# Reading a thioredoxin surface through a minibinder's side chains

A tryptophan sits on a loop of thioredoxin, immediately before the Cys-Gly-Pro-Cys motif that this protein family uses to exchange disulfides. It was the landmark of our site, on a thioredoxin from Actinomycetota, and facing it was a 63-residue minibinder. Nothing here was measured in a laboratory: every structure and binding effect is a computational prediction.

The target sequence: MPQCAACHQPLPWVADATDGDFAAVAERSKLPVIVDLWAPWCGPCRMVSPILENLARTYAGRVKLVKVNVDESPGLSRRFNAQSIPTLLLLRDGKVVDRQIGAAPESALKRWLDSALAA

The starting binder: NEKFKRDFRKYFEETLKYLKEHGMKDKYERMKKASEELLERYPEAKEELLKFMEEVYEKYFGN

Predicted starting complex, target first:
Amino acid sequence: MPQCAACHQPLPWVADATDGDFAAVAERSKLPVIVDLWAPWCGPCRMVSPILENLARTYAGRVKLVKVNVDESPGLSRRFNAQSIPTLLLLRDGKVVDRQIGAAPESALKRWLDSALAA
Amino acid sequence: NEKFKRDFRKYFEETLKYLKEHGMKDKYERMKKASEELLERYPEAKEELLKFMEEVYEKYFGN
């Protein structure tokens, strides 16, 4: 878990994953994982990325953000049925426990995450 | 709000530039659909930004 070397407070945890390392990066995470399924050709994905990075700061120590480029990971694209992007998954203990399809305002994404983490 | 409209215009044009530079015009319809779905959440900005999307498309793919 990332943390400040001086004060040991949690830092935002953001990682990239592909078909080859998703199990290690996302599924074996001890924290809940937001999976951001995106592509470079997706304009709304570009709007959502800074929102998710800000949420990773807000929830530092409580959530990990994992970004998956679906063009680089066709296996994950099929597995998670990423026909509509952006698609956000919430994983706990390697299992998808919630899904948010499409881009949304930061307040809506925060409410979604708050609700999902409380469950 | 004005932040959303500014961010949308920036990212939409950057994305179309990306599509043109990489020969990915075939991805436009998926990107347009995703953008239109986002605009359903912002009805007060939708007409303005749909018009903007048409203008930017013509800028990069109109000829």

Let's get our bearings. In the starting model, the binder's first helix ran past the target's Met47, Arg46 and Gly43 toward Pro40 and Trp41. After a loop, its second helix came back across the target's Trp41 and Pro44 to reach Ala103, Ala104 and Pro105. Each step made one or two swaps in the best binder so far, which I'll call the parent sequence.

## Arg30Thr

The first swap was Arg30Thr, in the binder's second helix. The arginine lay against the target's Trp41 and hydrogen-bonded to the backbone of its Gln83. The variant's predicted grip was about the same as before, and the parent sequence stayed.

Threonine still touched the tryptophan. The hydrogen bond disappeared, as did one from binder Arg41 to the backbone of target Ala103, suggesting that neither contributed much here.

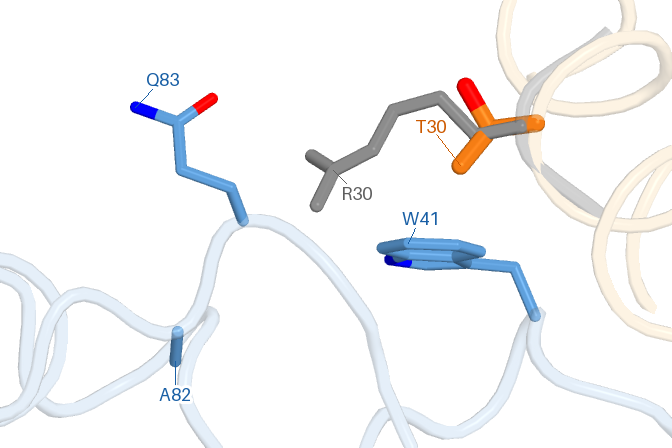
Arg30Thr beside target Trp41, Ala82 and Gln83, with the old side chain gray, the new one orange and the target's residues blue. Throughout, dashed lines are the polar contacts of just the one model drawn; only those that persist from model to model count as bonds in the text.

## Asp7Ser

Asp7Ser changed a first-helix residue that only grazed the target's Met47. The sequence containing it was predicted to bind with essentially unchanged tightness, and it was not kept. Serine was just as marginal a contact, so this position probably sat too near the rim for the swap to matter.

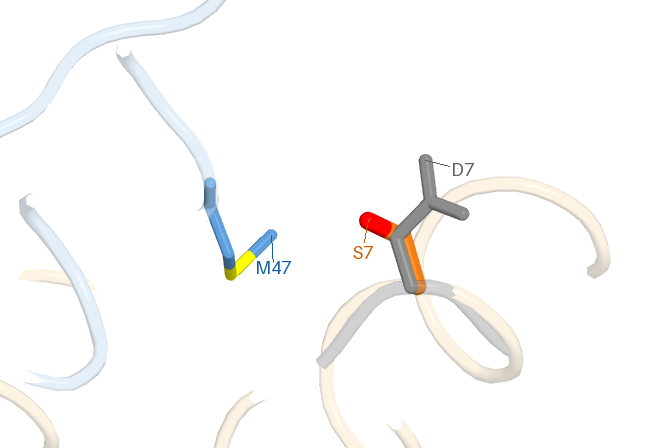
Asp7Ser beside the target's Met47.

## Arg30Met

Arg30Met again replaced the arginine that reached target Trp41 and the Gln83 backbone. Carrying it, the binder was about level with the parent sequence in computed binding, and arginine stayed.

Methionine, like threonine, preserved the tryptophan contact while the same hydrogen bonds were lost. Apparently quite different side chains could supply that packing.

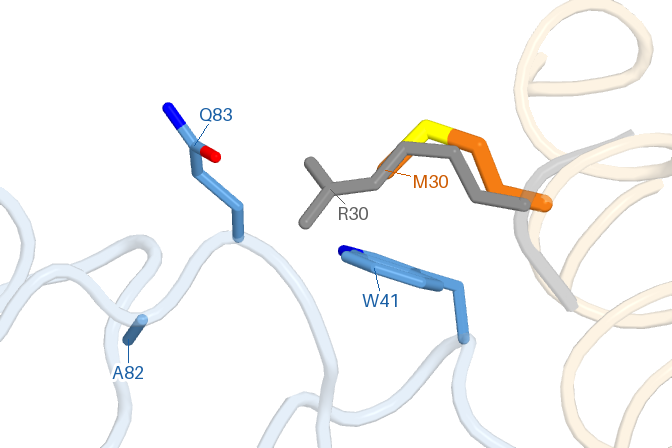
Arg30Met with target Trp41, Ala82 and Gln83.

## Tyr11Leu and Leu19Phe

This step paired Tyr11Leu with Leu19Phe in the first helix. The tyrosine had rested on target Arg46 and Met47, and the leucine on target Trp41. The variant's predicted affinity decreased, and both swaps were dropped.

The complex could not be modelled reliably, so I have no new contacts to report. Lost reach at position 11 and crowding at position 19 were both possible explanations.

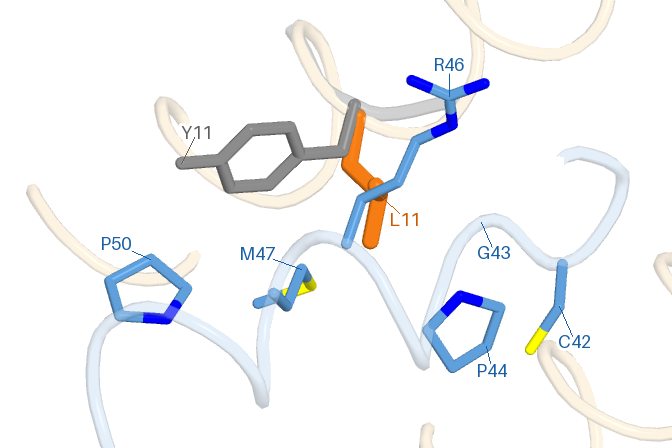
Tyr11Leu laid onto the parent's pose, near target Gly43, Arg46 and Met47.

## Met31Phe

Met31Phe altered a second-helix residue that lay across the target's Trp41, Cys42 and Gly43. The variant's modelled grip was looser than before, so methionine remained. Its placement on the target was uncertain, but a rigid ring may have fitted poorly where a flexible chain had followed the surface.

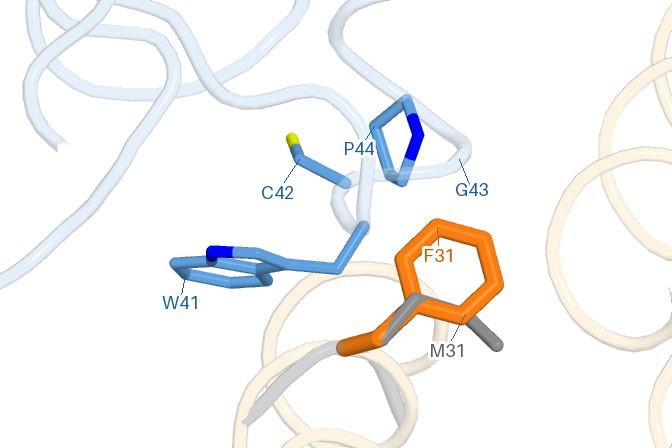
Met31Phe superimposed on the parent's pose, with target Trp41, Cys42, Gly43 and Pro44.

## Leu19Ile and Arg41Tyr

Next came Leu19Ile with Arg41Tyr. The binder's Leu19 touched the target's Trp41, while the binder's Arg41 leaned on target Ala104 and hydrogen-bonded to the Ala103 backbone. The sequence containing both was predicted to bind far more tightly, and it became the parent sequence.

Isoleucine stayed on the tryptophan. Tyrosine gave up the hydrogen bond but covered target Pro105 as well as Ala104. Elsewhere, binder Thr15 reached target Cys42, binder Leu38 reached target Ala104, and binder Arg30 added a hydrogen bond to the backbone of target Ala82. Aromatic rings often stack well on proline, which offers a plausible reason, although this step could not divide the credit between the swaps.

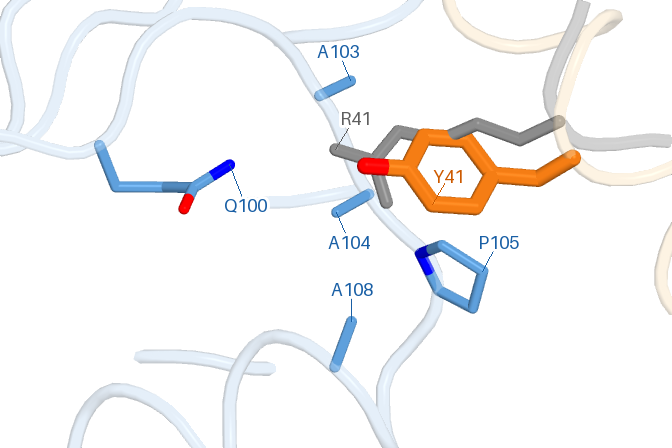
Arg41Tyr near the target's Ala103, Ala104, Pro105 and Ala108.

## Ala34Met and Leu38Lys

Ala34Met and Leu38Lys fell one turn apart on the second helix. The alanine sat on target Pro44, and the leucine now touched target Met47, Ala103 and Ala104. Carrying the pair, the binder was impaired in predicted binding, and the parent sequence stood.

Methionine spread over the target's Trp41, Cys42, Pro44 and Ile85. Lysine hydrogen-bonded to the backbone of both target alanines but left Met47, and binder Arg30 lost its bond to target Ala82. Notice that the added contacts did not pay. Burying a charge or overfilling the alanine's space may have cost more than they returned.

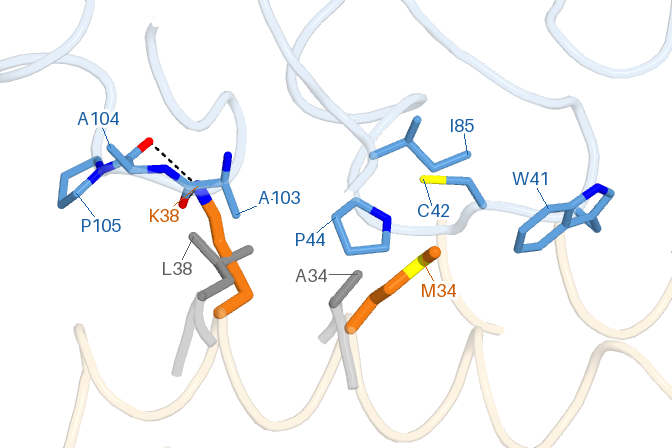
Ala34Met and Leu38Lys with target residues including Trp41, Pro44, Ile85, Ala103 and Ala104.

## Tyr41Asn

Tyr41Asn exchanged the binder's ring over target Ala104 and Pro105 for a short amide. The variant's computed affinity decreased, and tyrosine was retained.

Asparagine reached only the proline. Because this swap came alone, it supported a role for the tyrosine itself, probably as a broad cover for that nonpolar loop.

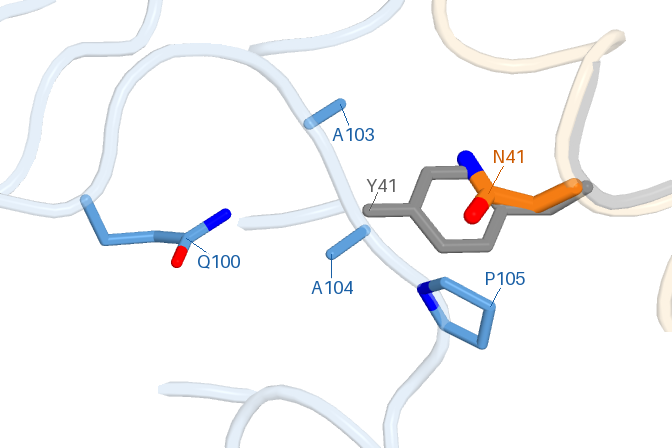
Tyr41Asn beside target Gln100, Ala103, Ala104 and Pro105.

## Thr15Trp and Tyr42Phe

Thr15Trp arrived together with Tyr42Phe. The first-helix threonine touched target Trp41, Cys42 and Gly43 and hydrogen-bonded to Arg46; the tyrosine, in a binder loop, touched target Pro105. The variant's grip was predicted to be looser, and neither swap went forward.

Phenylalanine kept the proline contact. The new tryptophan met target Gly43 and hydrogen-bonded to the backbone of target Trp41, but binder Arg30 lost hold of target Trp41 and Ala82. Bulk at position 15 may have shifted the binder, though the second swap could also have contributed.

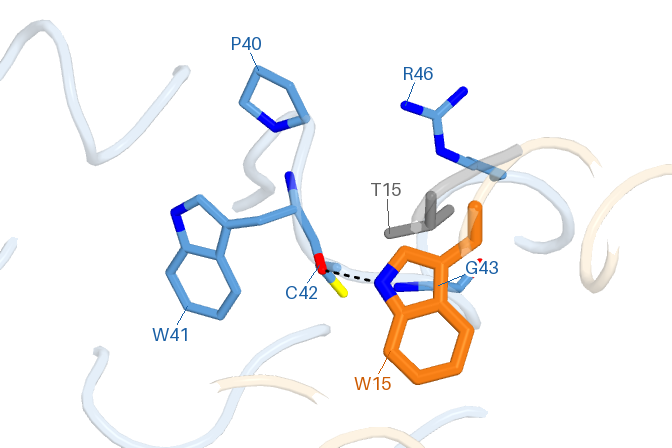
Thr15Trp with target Pro40, Trp41, Cys42, Gly43 and Arg46.

## Ala34Trp and Tyr41Leu

Ala34Trp changed the small residue over target Pro44, and Tyr41Leu the ring over target Ala104 and Pro105. The sequence containing them bound more loosely in the prediction and was set aside.

Leucine kept the tyrosine's partners. Tryptophan left Pro44 for the target's Trp41, Cys42, Ser84 and Ile85, hydrogen-bonding to the serine. Binder Met31 gained target Gly43, but binder Arg30 lost its backbone hydrogen bonds and binder Leu38 lost target Met47. Both enlargements of position 34 thus hinted at limited room, although neither was tested alone.

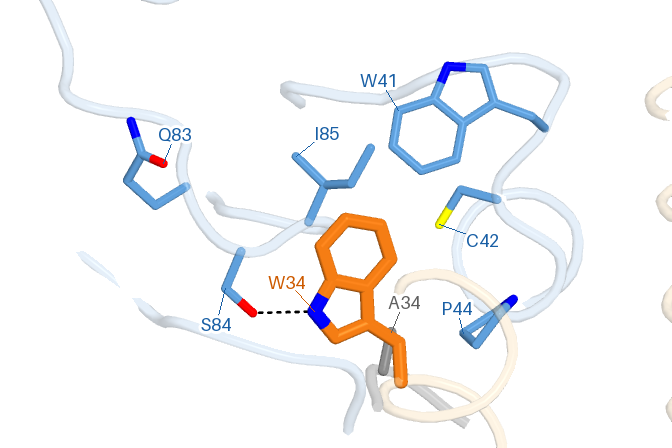
Ala34Trp among target Trp41, Cys42, Pro44, Ser84 and Ile85.

## Thr15Glu

Thr15Glu put an acid where threonine had touched the target's Trp41, Cys42 and Gly43 and bonded to its Arg46. Carrying this swap, the binder was severely impaired in predicted binding relative to the parent sequence, which stayed.

No dependable bound arrangement emerged. You might have expected a salt bridge to the arginine, but a longer, charged side chain may have had too little room or water so close to the target's backbone.

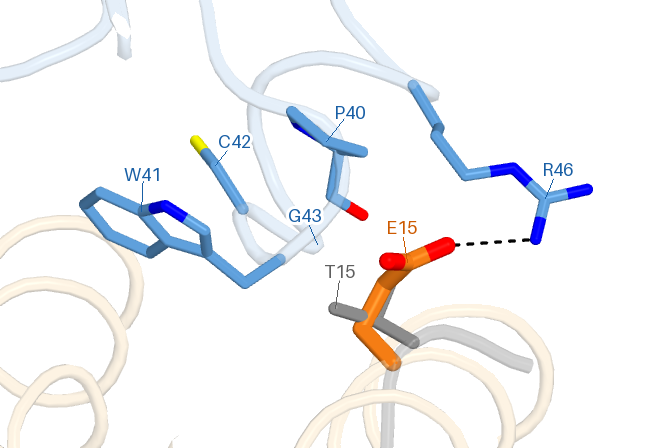
Thr15Glu near target Pro40, Trp41, Cys42, Gly43 and Arg46.

## Met24Ile and Arg30Val

Met24Ile and Arg30Val changed two neighbours of the target's Trp41. The methionine touched it from the binder's connecting loop, and the arginine also bonded to the backbone of target Ala82 and Gln83. The variant's predicted affinity decreased sharply, and it was discarded.

Its position was too uncertain for contacts to explain the drop. Both new side chains branch close to the backbone, so they may have wrapped the tryptophan less easily.

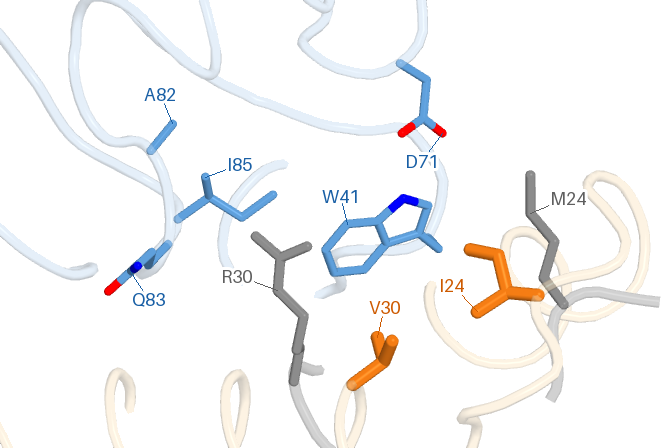
Met24Ile and Arg30Val laid onto the parent's pose, with target Trp41, Asp71, Ala82 and Gln83.

## Thr15Gly

Thr15Gly removed the side chain that met target Trp41, Cys42 and Gly43 and hydrogen-bonded to Arg46. The variant's predicted grip was tighter than before, making it the new parent sequence.

Glycine only brushed the target's Pro40, Trp41, Gly43 and Arg46. Around it, however, binder Tyr11 reached target Gly43 and binder Glu14 formed a salt bridge with target Arg46, while binder Leu38 lost target Met47. Glycine usually costs a helix some stability, but here it probably let the helix settle closer. That reading also fitted the setbacks with tryptophan and glutamate.

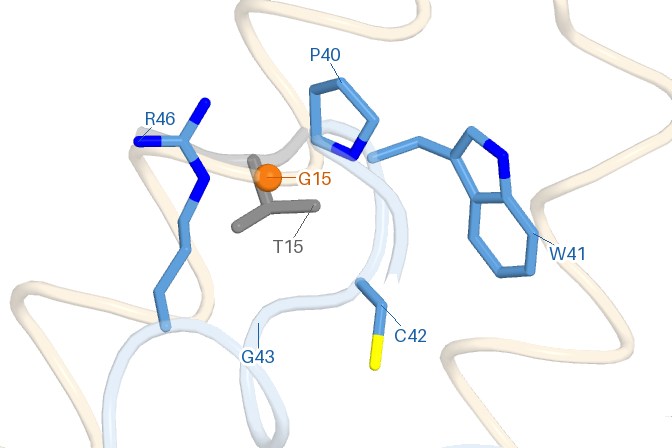
Thr15Gly opposite target Pro40, Trp41, Cys42, Gly43 and Arg46.

## Tyr11Glu

Tyr11Glu replaced the ring now lying on the target's Gly43, Arg46 and Met47. The sequence containing it was computed to bind more tightly and took over as the parent sequence.

Glutamate kept those partners and formed a salt bridge with the arginine, while binder Glu14 lost its own. Binder Phe8 also regained contact with target Met47. Position 11 may simply have been better placed for pairing with that charge. Compare position 15, one turn away, where the same amino acid had fared so badly.

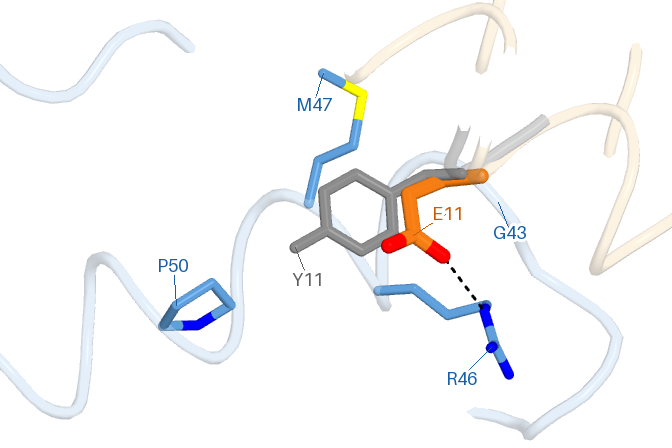
Tyr11Glu with target Gly43, Arg46, Met47 and Pro50.

## Met24Phe

Met24Phe changed the loop methionine that rested on the target's Trp41. Carrying it, the binder fell behind the parent sequence in modelled binding, so methionine stayed.

The ring merely skimmed target Trp41 and Asp71, and binder Arg30 stopped packing against target Gln83. A flexible, unbranched chain seemed to fit this corner better, consistent with the earlier pair that included isoleucine here.

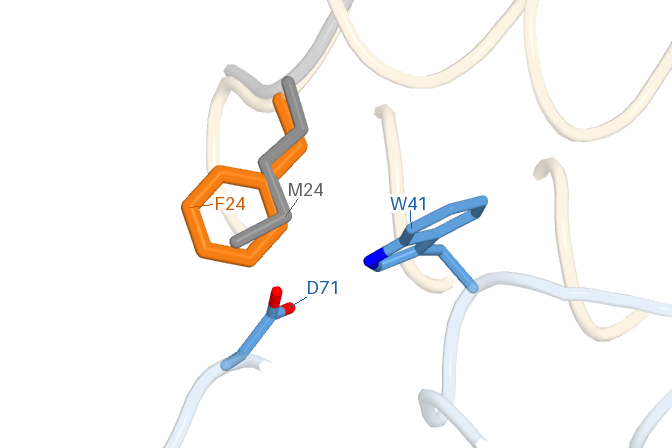
Met24Phe beside target Trp41 and Asp71.

## Phe8Leu

Phe8Leu replaced a first-helix ring in contact with the target's Met47. The variant's expected affinity decreased, and the swap was not kept.

Leucine still touched the methionine, and binder Leu38 now did too, so the contacts alone did not explain the loss. Perhaps the favorable interaction between an aromatic face and methionine's sulfur was missing.

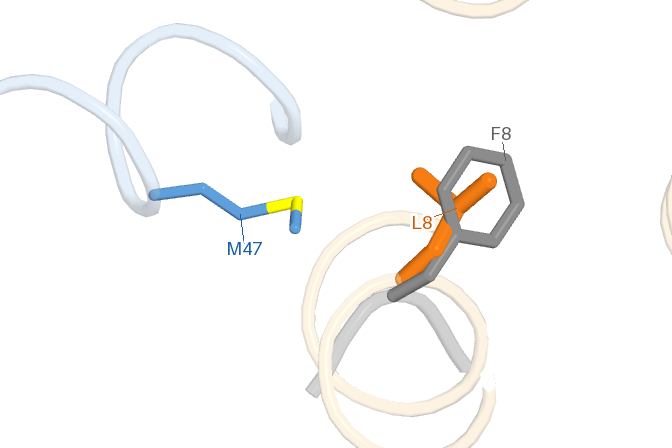
Phe8Leu next to the target's Met47.

## Asp7Glu and Phe8Val

Asp7Glu and Phe8Val changed adjacent residues, the aspartate at the fringe of target Met47 and the phenylalanine against it. The variant's computed grip was far looser than before, and the parent sequence stayed.

Both new side chains touched the methionine. Binder Phe12 gained target Pro44 while binder Met31 lost target Cys42, suggesting that the helices had shifted. This step alone could not say which swap was responsible.

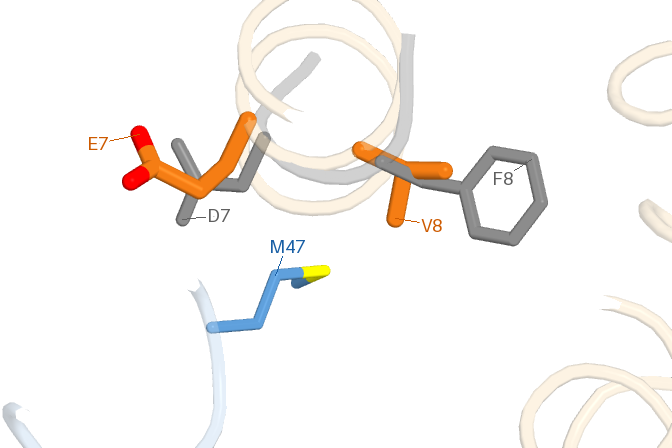
Asp7Glu and Phe8Val with the target's Met47.

## Phe8Val

Phe8Val was also made by itself, again replacing the ring on target Met47. The sequence containing it was predicted to bind far more loosely and was not carried forward.

Valine still touched the methionine, joined by binder Asp7. Binder Phe12 met target Gly43 and Pro44, while binder Glu11 lost target Gly43 and binder Met31 lost target Cys42. Valine was therefore enough for a large predicted loss without Asp7Glu. The order of phenylalanine, then leucine, then valine suggested that size and reach mattered, perhaps compounded by valine's poor fit to helices.

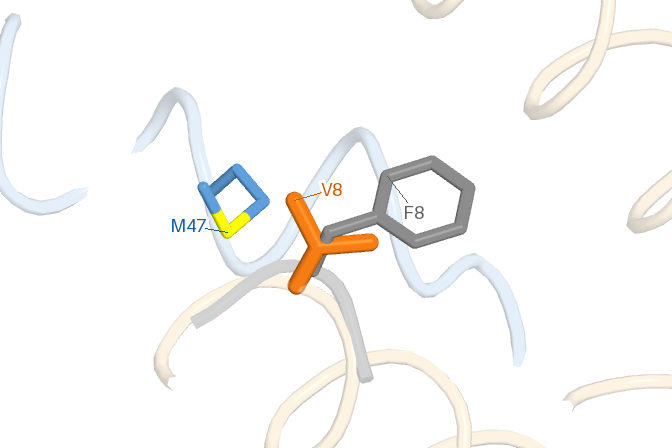
Phe8Val beside the target's Met47.

## Gly15, Glu11, Ile19 and Tyr41: what this target wants

The best design combined Leu19Ile, Arg41Tyr, Thr15Gly and Tyr11Glu. Its predicted binding was far better than the starting binder's, and its interface was modelled with confidence.

Its sequence: NEKFKRDFRKEFEEGLKYIKEHGMKDKYERMKKASEELLEYYPEAKEELLKFMEEVYEKYFGN

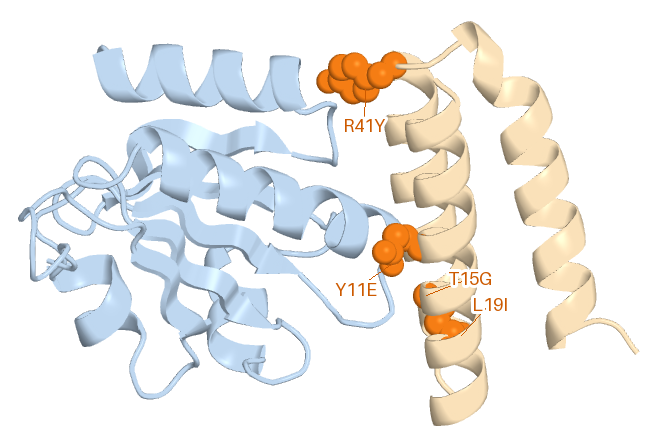
The whole final complex, with the target pale blue, the binder pale orange and the side chains that differ from the start as orange spheres.

So what should you take away? Along the binder's first helix, the predictions favored an aromatic ring at position 8, joining Phe4 against target Met47. They favored glutamate at 11 to pair with target Arg46, and glycine at 15, where the helix passed close to the target's backbone.

Around the target's Trp41, the favored design kept flexible methionines at binder positions 24 and 31, supported by Tyr18, Ile19, Lys27 and Arg30. Position 30 tolerated threonine or methionine, at least in the starting design. Farther along, the predictions favored tyrosine at binder position 41 over target Ala104 and Pro105. A small Ala34 and a nonpolar Leu38 also looked preferable in the binder, though that evidence, like the evidence for Ile19, came only from paired swaps.

The predictions argued against bulk or negative charge at binder position 15, phenylalanine in place of either of those methionines, smaller aliphatic residues at 8, and a short polar residue at 41. Above all, they favored side chains sized to the space available, even when a larger one touched more of the target.